# Mutational analysis of an antibody Fv against a HigA2-like protein

The target was a HigA2-like helix-turn-helix domain-containing protein from Vibrio. Its site comprised a helical patch and an extended C-terminal tail.

Target sequence: MENVKEAKDIRQDNQDIKYIIMDKIIHIKKINRYNQDLIGQMLSVSQPRVSDLLAKKTDKFSIDILLDYLRVFGWSLNLSMSKTGKLQVKLDKISPNFTGITYSHK

Starting Fv: VH: EVQLVQSGAEVKKPGSSVKVSCKASGGSFYHQFFSWVRQAPGQGLEWMGVILSIFGTTNYAQKFQGRVTITADESTSTAYMELSSLRSEDTAVYYCARFWPALGVLFSWGQGTLVTVSS VL: NFMLTQPHSVSESPGKTVTISCTRSSGSIGDNFVQWYQQRPGSAPTTVIYEGDQRPSGVPDRFSGSIDSSSNSASLTISGLKTEDEADYYCQSPAGGAFSAVFGGGTKLTVL

Predicted complex (target, then binder):
Amino acid sequence: MENVKEAKDIRQDNQDIKYIIMDKIIHIKKINRYNQDLIGQMLSVSQPRVSDLLAKKTDKFSIDILLDYLRVFGWSLNLSMSKTGKLQVKLDKISPNFTGITYSHK
Amino acid sequence: EVQLVQSGAEVKKPGSSVKVSCKASGGSFYHQFFSWVRQAPGQGLEWMGVILSIFGTTNYAQKFQGRVTITADESTSTAYMELSSLRSEDTAVYYCARFWPALGVLFSWGQGTLVTVSS
Amino acid sequence: NFMLTQPHSVSESPGKTVTISCTRSSGSIGDNFVQWYQQRPGSAPTTVIYEGDQRPSGVPDRFSGSIDSSSNSASLTISGLKTEDEADYYCQSPAGGAFSAVFGGGTKLTVL
């Protein structure tokens, strides 16, 4: 069996990725108690744009812009394919690469 | 790993302007958020402003509003800070630093640029 | 907004433990992450603690951070002091939606 994705399957994968990112942003907002005004400032977007994001209006956002938003909140998305061709999505917390750190050992 | 290299020391007269550069190397400039912090001789750290380079959005400390301009040039991977109407009190080491919005931490610093304002 | 207040100086002997406080003037210390920076003489600052209690890779575990809601303060604790720890130390928090950074006044640590 060939592992060729049809256009319908690709569109569903795109929707699933958008929902995963939006759900993560909503979760980050909840646990950090961010209000919508702060979200808008962090993402440099208008309040109507924040409302669309939090309502998970996937048709109004590209995957590219949602990945940019996710990174502002300190998370990245990892994509992989299973052996059966199923898309697998994992979110990883980004750790900053701190520089200039020098200490003697012991 | 992104290194920050700043332009060399400058001596300026009161009333003039200075523009300090901060070149990011060893990584992608995209998603780089830069903060500028100064330190007068024998004094503490003083935040000046930030640029969110992917959005072009800036925010300045009230003390510097109207005198400071922070810009970024993605094609050269360089951030800039320009301070106008210089006074002797602006004599300081000026640092750029990479800023992480989710944490609010300045996690990587340039080497600093001494700006001396004297007659 | 708020201010962060640190002692001007502290001193202690090698091998001992020192604690540097950082007291927030308004709002709760827990409302924003607290960072700590070390600045050795003539050098740029480096991060020793972020997110209140996290150490960047390469920072020894003798450096620790904590938050005390009852005193509305953060603390940097350095155990097993070494002469290389002699530096200025700054606490910092982001200010809310303005993406601003509020620094403490700094604490000079002398290791005698």
């Amino acid at each position: 069996m060939e592992n060729v994705k049809e256009a319908k399957d690709i569109r569903q994968d795109n929707q699933d990725i958008k929902y995963i990112i939006m759900d993560k942003i909503i979760h980050i907002k909840k646990i950090n108690r961010y209000n919508q005004d702060l979200i808008g400032q962090m993402l440099s977007v208008s309040q109507p744009r924040v409302s669309d994001l939090l309502a998970k209006k996937t048709d109004k956002f590209s995957i590219d812009i949602l990945l940019d938003y996710l990174r502002v909140f300190g998370w990245s998305l990892n994509l992989s394919m299973s052996k059966t061709g199923k898309l697998q999505v994992k979110l990883d917390k980004i750790s900053p690469n701190f520089t200039g750190i020098t200490y003697s050992h012991k | 790993e992104v290194q920050l290299v700043q332009s060399g020391a400058e001596v300026k007269k009161p009333g003039s302007s200075v523009k300090v550069s901060c070149k990011a190397s060893g990584g992608s400039f995209y998603h780089q958020f830069f903060s500028w912090v100064r330190q007068a001789p024998g004094q503490g750290l003083e935040w000046m402003g930030v640029i969110l380079s992917i959005f072009g959005t800036t925010n300045y400390a009230q003390k510097f509003q109207g005198r400071v301009t922070i810009t970024a040039d993605e094609s050269t991977s360089t951030a800039y800070m320009e301070l106008s109407s210089l006074r002797s009190e602006d004599t300081a080491v000026y640092y750029c630093a990479r800023f992480w919005p989710a944490l609010g931490v300045l996690f990587s610093w340039g080497q600093g640029t001494l700006v001396t304002v004297s007659s | 907004n708020f201010m962060l207040t640190q002692p001007h100086s502290v001193s202690e002997s090698p091998g001992k433990t020192v604690t540097i406080s950082c007291t927030r003037s308004s709002g709760s210390i827990g409302d924003n992450f607290v960072q700590w920076y070390q600045q050795r003489p003539g050098s740029a600052p480096t991060t020793v603690i972020y997110e209140g209690d996290q150490r960047p890779s390469g920072v020894p575990d003798r450096f620790s951070g904590s938050i005390d809601s009852s005193s509305n303060s953060a603390s940097l604790t350095i155990s097993g002091l070494k002469t290389e720890d002699e530096a200025d130390y700054y606490c910092q928090s982001p200010a809310g939606g303005a993406f601003s950074a509020v620094f403490g006044g700094g604490t000079k640590l002398t290791v005698l």

All structures and binding outcomes below were computed, not measured. Numbering runs sequentially along each chain rather than following an antibody scheme. Binder residues are marked heavy or light; all others belong to the target. Each design was compared with the parent sequence, the best obtained up to that point.

## 1. Heavy S108R and light G97A

Heavy Ser108 hydrogen-bonded to Thr99, while light Gly97 grazed Leu38 and Gln41. The mutations were predicted to weaken the complex greatly. No reliable binding geometry emerged; arginine may have been too bulky beside Thr99, although neither mutation was tested alone.

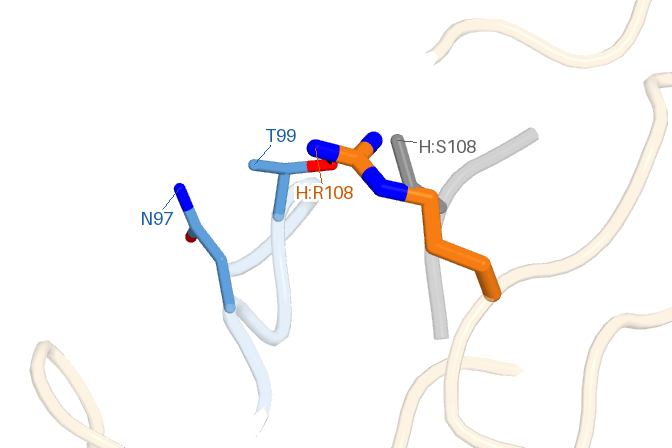
Heavy S108R near Asn97 and Thr99, with the old side chain gray, the new one orange and target residues blue. Dashes in these pictures mark polar contacts in a single prediction; a bond that most other predictions lack is treated as absent in the text.

## 2. Heavy F55G/F107Y

Heavy Phe55 rested against Leu43, Ser44 and Val72. Heavy Phe107 contacted Pro96 and Phe98 and paired with the Thr99 backbone. With both mutations applied, predicted binding fell sharply. The Fv could not be placed confidently, leaving lost aromatic packing and the added hydroxyl as possible causes.

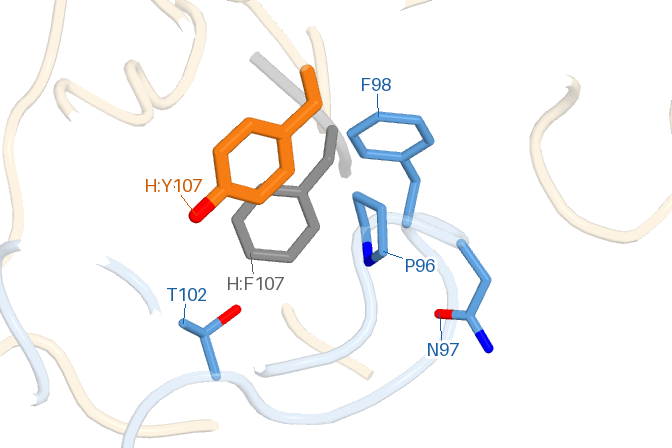
Heavy F107Y with Pro96, Asn97, Phe98 and Thr102.

## 3. Heavy Y30R/L52Y/F107Y

Heavy Tyr30 hydrogen-bonded to Asp68, heavy Leu52 skimmed Gln41, Met42 and Ser44, and heavy Phe107 lay against Pro96 and Phe98. According to the model, the combination lowered affinity severely. No dependable structure was available to explain this, but heavy F107Y, shared with design 2, was a plausible contributor.

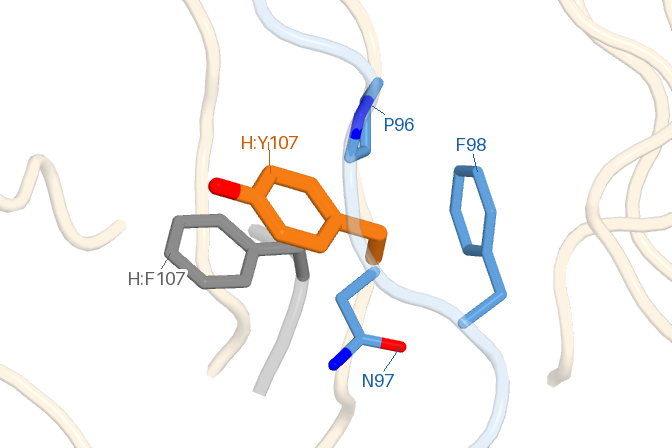
Heavy F107Y with Pro96, Asn97 and Phe98.

## 4. Heavy H31K and light S57E

Heavy His31 hydrogen-bonded to Asp68 and contacted Arg71; light Ser57 brushed Ile101. Relative to the parent sequence, computed affinity was far lower. The binding geometry was uncertain, though lysine might have been repelled by Arg71 despite complementing Asp68.

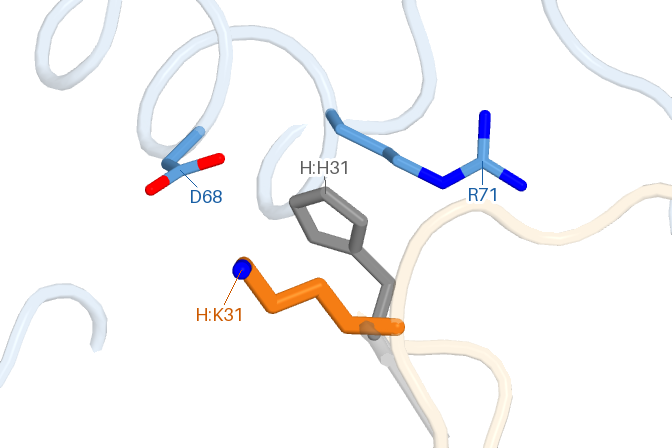
Heavy H31K superimposed on the parent pose, with Asp68 and Arg71.

## 5. Heavy F33Q/F55Y and light Y50W

Heavy Phe33 lightly touched Val72, heavy Phe55 covered Leu43, Ser44 and Val72, and light Tyr50 met Phe98. The mutations appeared to leave predicted affinity much lower. Without a trustworthy pose, the loss could not be traced to any contact, and the starting Fv remained the parent sequence.

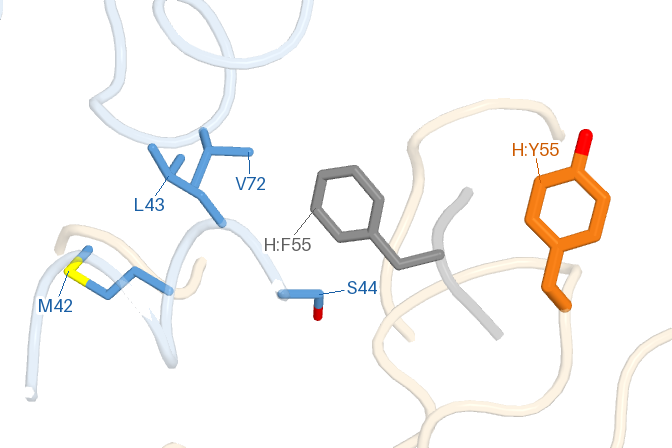
Heavy F55Y superimposed on the parent pose, with Met42, Leu43, Ser44 and Val72.

## 6. Heavy F55G/F107D

Heavy Phe55 lay against Leu43, Ser44 and Val72, and heavy Phe107 against Pro96 and Phe98. This pair was predicted to strengthen the complex and was carried forward.

Heavy Gly55 only grazed Ser44, while heavy Asp107 preserved the tail contacts, including backbone pairing with Thr99. Heavy His31 gained contacts with Met42, Leu43 and Val72, although heavy Thr57 lost its bond to Ser44. Design 2 differed only at heavy position 107, so aspartate was clearly preferred to tyrosine, perhaps because a short side chain fitted the tail more readily. The contribution of heavy F55G was not isolated.

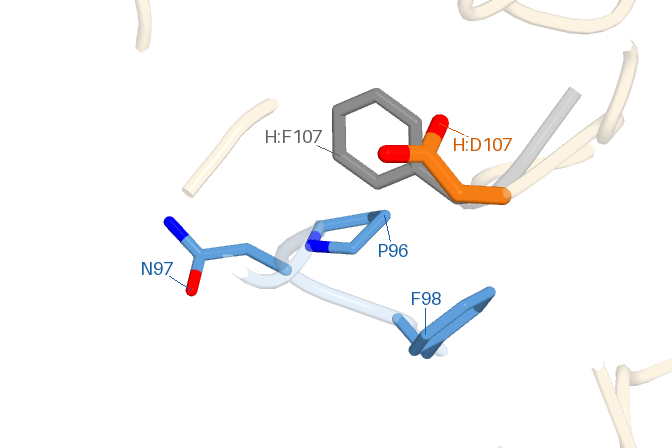
Heavy F107D with Pro96, Asn97 and Phe98.

## 7. Heavy H31Y/A102P

Heavy His31 hydrogen-bonded to Met42, Asp68 and Arg71 and touched Leu43 and Val72; heavy Ala102 contacted Phe73. When the mutations were applied, modelled binding rose, and both were retained.

Heavy Tyr31 bonded to the Leu43 backbone and nestled among Leu43, Asp68, Tyr69 and Val72. Heavy Pro102 reached both Phe73 and Gly74, and heavy Thr57 regained its Ser44 bond. The larger ring may have filled the helical patch better, and proline may have stiffened CDR-H3, but their effects were not separated.

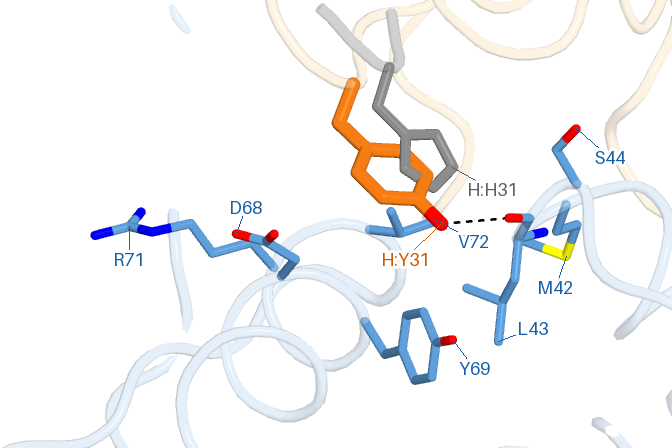
Heavy H31Y with Leu43, Asp68, Tyr69, Val72 and neighboring residues.

## 8. Heavy W100Y/P101A and light F99L

Heavy Trp100 contacted Gly74, Ile94, Ser95 and Pro96, heavy Pro101 skimmed Met42 and Val72, and light Phe99 rested on Gln41 and Met42. The model indicated higher affinity, and this design became the parent sequence.

Heavy Tyr100 stayed against Pro96 and hydrogen-bonded to the Ile94 backbone. Heavy Ala101 scarcely reached Met42, while light Leu99 kept both earlier contacts. New hydrogen bonds also joined heavy Gly55 to Ser44 and heavy Thr57 to Gln41. These directional interactions plausibly outweighed the reduced packing, though no single mutation could be credited.

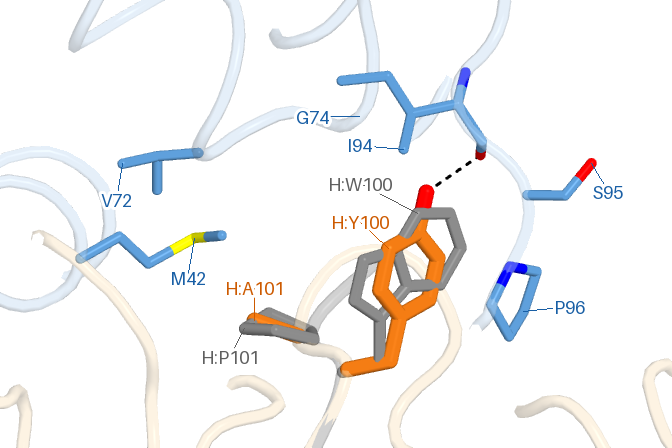
Heavy W100Y/P101A with Met42, Val72, Gly74, Ile94, Ser95 and Pro96.

## 9. Heavy L52Y/I54L/T57N

Heavy Leu52 contacted Ser44, heavy Ile54 grazed it, and heavy Thr57 hydrogen-bonded to both Ser44 and the Gln41 backbone. Against the parent sequence, predicted affinity dropped steeply.

Heavy Tyr52 added contact with Met42 and the heavy Leu54 backbone bonded to Ser44, but heavy Asn57 made neither of threonine's bonds. Heavy Tyr30 and Tyr31 lost their respective bonds to Asp68 and Leu43, suggesting that the disturbance spread to CDR-H1.

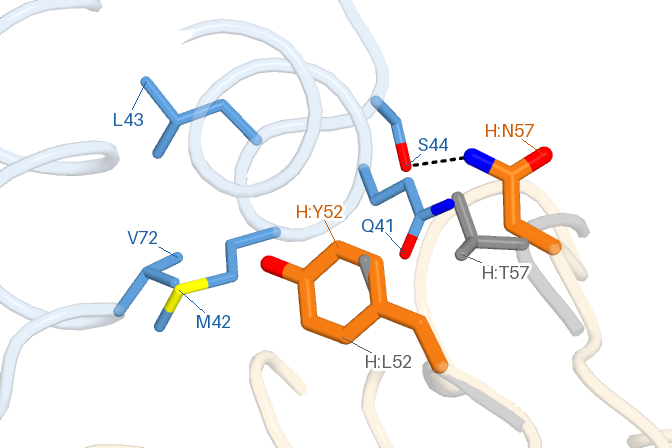
Heavy L52Y/T57N with Gln41, Met42, Leu43, Ser44 and Val72.

## 10. Heavy L52Y/I54L

Heavy Leu52 and Ile54, both beside Ser44, were mutated with heavy Thr57 left intact. Computed affinity appeared lower than that of the parent sequence.

Heavy Tyr52 now met Val72, heavy Leu54 brushed Asp68, and the same CDR-H1 bonds disappeared. The decline was smaller than in design 9, implicating heavy T57N in the additional loss there, possibly through its missing hydrogen bonds.

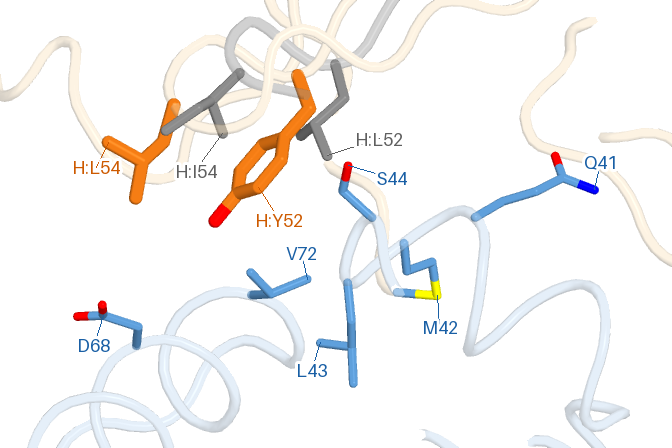
Heavy L52Y/I54L with Gln41, Met42, Leu43, Ser44, Asp68 and Val72.

## 11. Heavy F33I/Y100M

Heavy Phe33 lay against Met42, while heavy Tyr100 bonded to the Ile94 backbone and touched Pro96. The mutations were predicted to weaken the complex.

Heavy Ile33 hardly reached Met42. Heavy Met100 contacted Ile94 and Pro96 but lacked the hydroxyl for the hydrogen bond. Either change could have mattered, as could the accompanying loss of CDR-H1 contacts with Asp68.

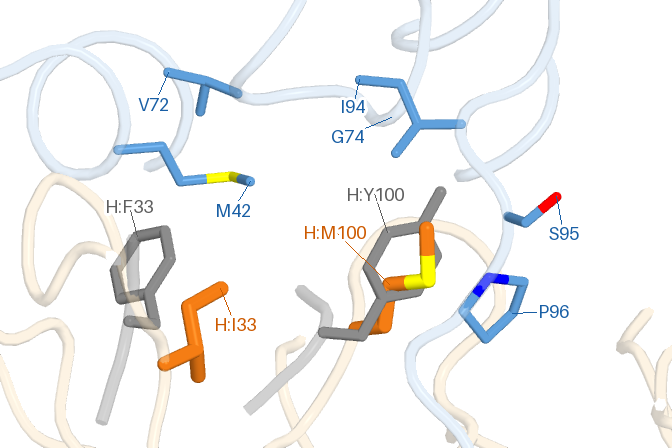
Heavy F33I/Y100M with Met42, Val72, Gly74, Ile94, Ser95 and Pro96.

## 12. Heavy G55D/T57I

The heavy Gly55 backbone hydrogen-bonded to Ser44, and heavy Thr57 bridged Gln41 and Ser44. With these mutations in place, predicted binding went down.

Heavy Asp55 formed its own bond to Ser44, whereas heavy Ile57 merely leaned against that residue. Isoleucine preserved threonine's branching but not its hydroxyl, so the broken polar bridge was a likely contributor.

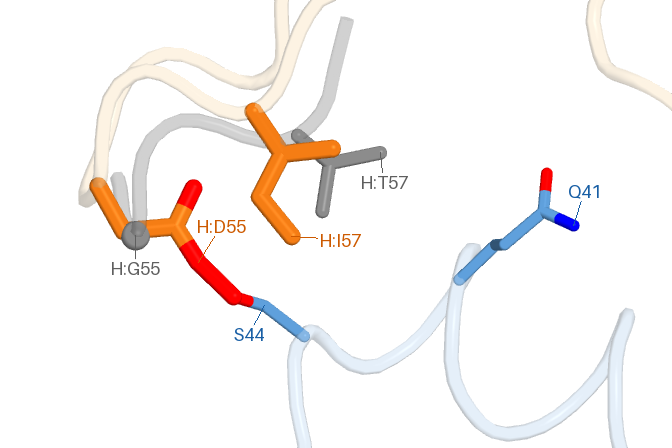
Heavy G55D/T57I with Gln41 and Ser44.

## 13. Heavy T57N/D107Y

Heavy Thr57 bonded to Gln41 and Ser44; heavy Asp107 lay along Pro96 to Phe98 and bonded to the Asn97 and Thr99 backbones. In the model, the pair reduced affinity drastically.

The pose shifted. Heavy Asn57 kept only the Gln41 bond, and heavy Tyr107 touched Pro96 and Phe98 without either tail bond. Every design with tyrosine here had fared much worse, consistent with a poor fit against the tail, although each carried other mutations.

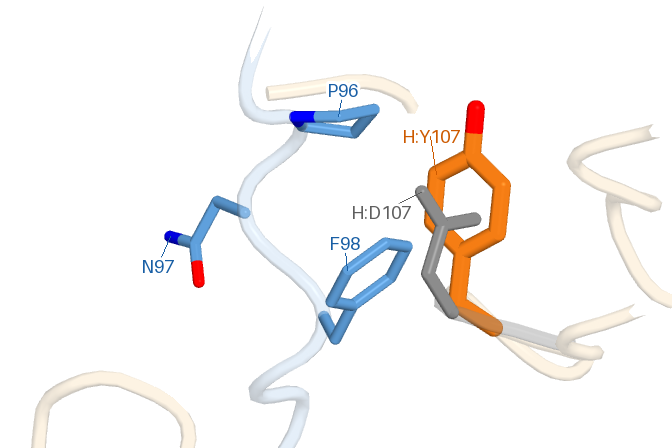
Heavy D107Y with Pro96, Asn97 and Phe98.

## 14. Heavy G55L/S108A

Heavy Gly55 bonded through its backbone to Ser44, and heavy Ser108 bonded to Thr99 and the Asn97 backbone. Compared with the parent sequence, modelled affinity was far lower.

Heavy Leu55 and Ala108 still touched Ser44 and Thr99, respectively, but formed no hydrogen bonds with the target. Nonpolar contact apparently could not replace polar anchoring at both sites together.

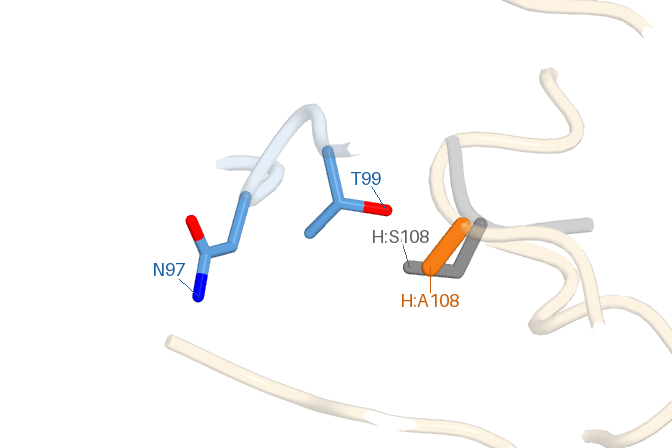
Heavy S108A with Asn97 and Thr99.

## 15. Heavy G104L and light P94F/G96F

None of the replaced residues contacted the target consistently. The mutations appeared to leave predicted affinity lower.

Light Phe96 reached Arg33, which also formed a salt bridge with light Asp31, while heavy Leu104 and light Phe94 found no stable partner. Heavy Tyr31 lost Leu43 and Tyr69, suggesting that peripheral contacts came at the expense of central ones.

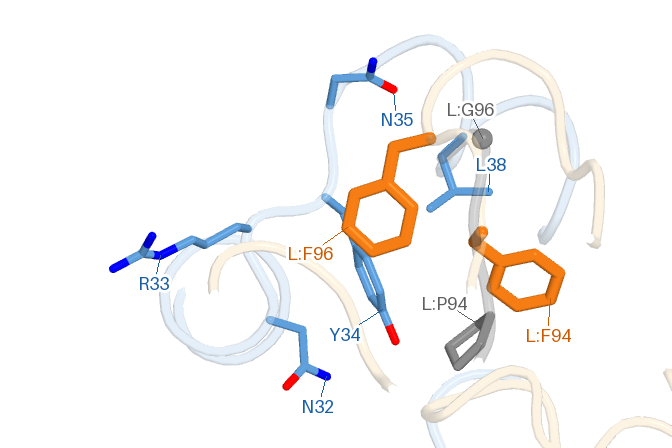
Light P94F/G96F with Asn32, Arg33, Tyr34, Asn35 and Leu38.

## Best design and interface preferences

Design 8 was the best overall, with predicted binding far above that of the starting Fv. It carried heavy H31Y/F55G/W100Y/P101A/A102P/F107D and light F99L.

Final sequence: VH: EVQLVQSGAEVKKPGSSVKVSCKASGGSFYYQFFSWVRQAPGQGLEWMGVILSIGGTTNYAQKFQGRVTITADESTSTAYMELSSLRSEDTAVYYCARFYAPLGVLDSWGQGTLVTVSS VL: NFMLTQPHSVSESPGKTVTISCTRSSGSIGDNFVQWYQQRPGSAPTTVIYEGDQRPSGVPDRFSGSIDSSSNSASLTISGLKTEDEADYYCQSPAGGALSAVFGGGTKLTVL

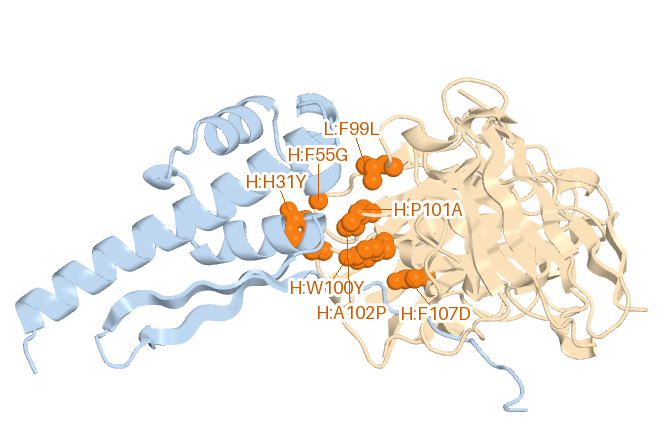
The final complex, with the target pale blue, the binder pale orange and side chains differing from the start as orange spheres.

At the helical patch, the predictions favored tyrosines at heavy 30 and 31 to engage Asp68 and Leu43, glycine at heavy 55 beside Ser44, and threonine at heavy 57 to bridge Gln41 and Ser44. Heavy Phe33 and light Leu99 supplied nonpolar contact with Met42, as heavy Pro102 did with Phe73.

Along the tail, they favored side chains that hydrogen-bond to exposed backbone: tyrosine at heavy 100, and short, polar aspartate and serine at heavy 107 and 108. Light-chain residues, mostly in the framework, held the stretch from Phe98 onward.

Although inferred largely from combined mutations, the changes to avoid were tyrosine at heavy 52 or 107, long basic side chains at heavy 30, 31 or 108, nonpolar replacements for hydrogen-bonding residues, and added bulk at the periphery.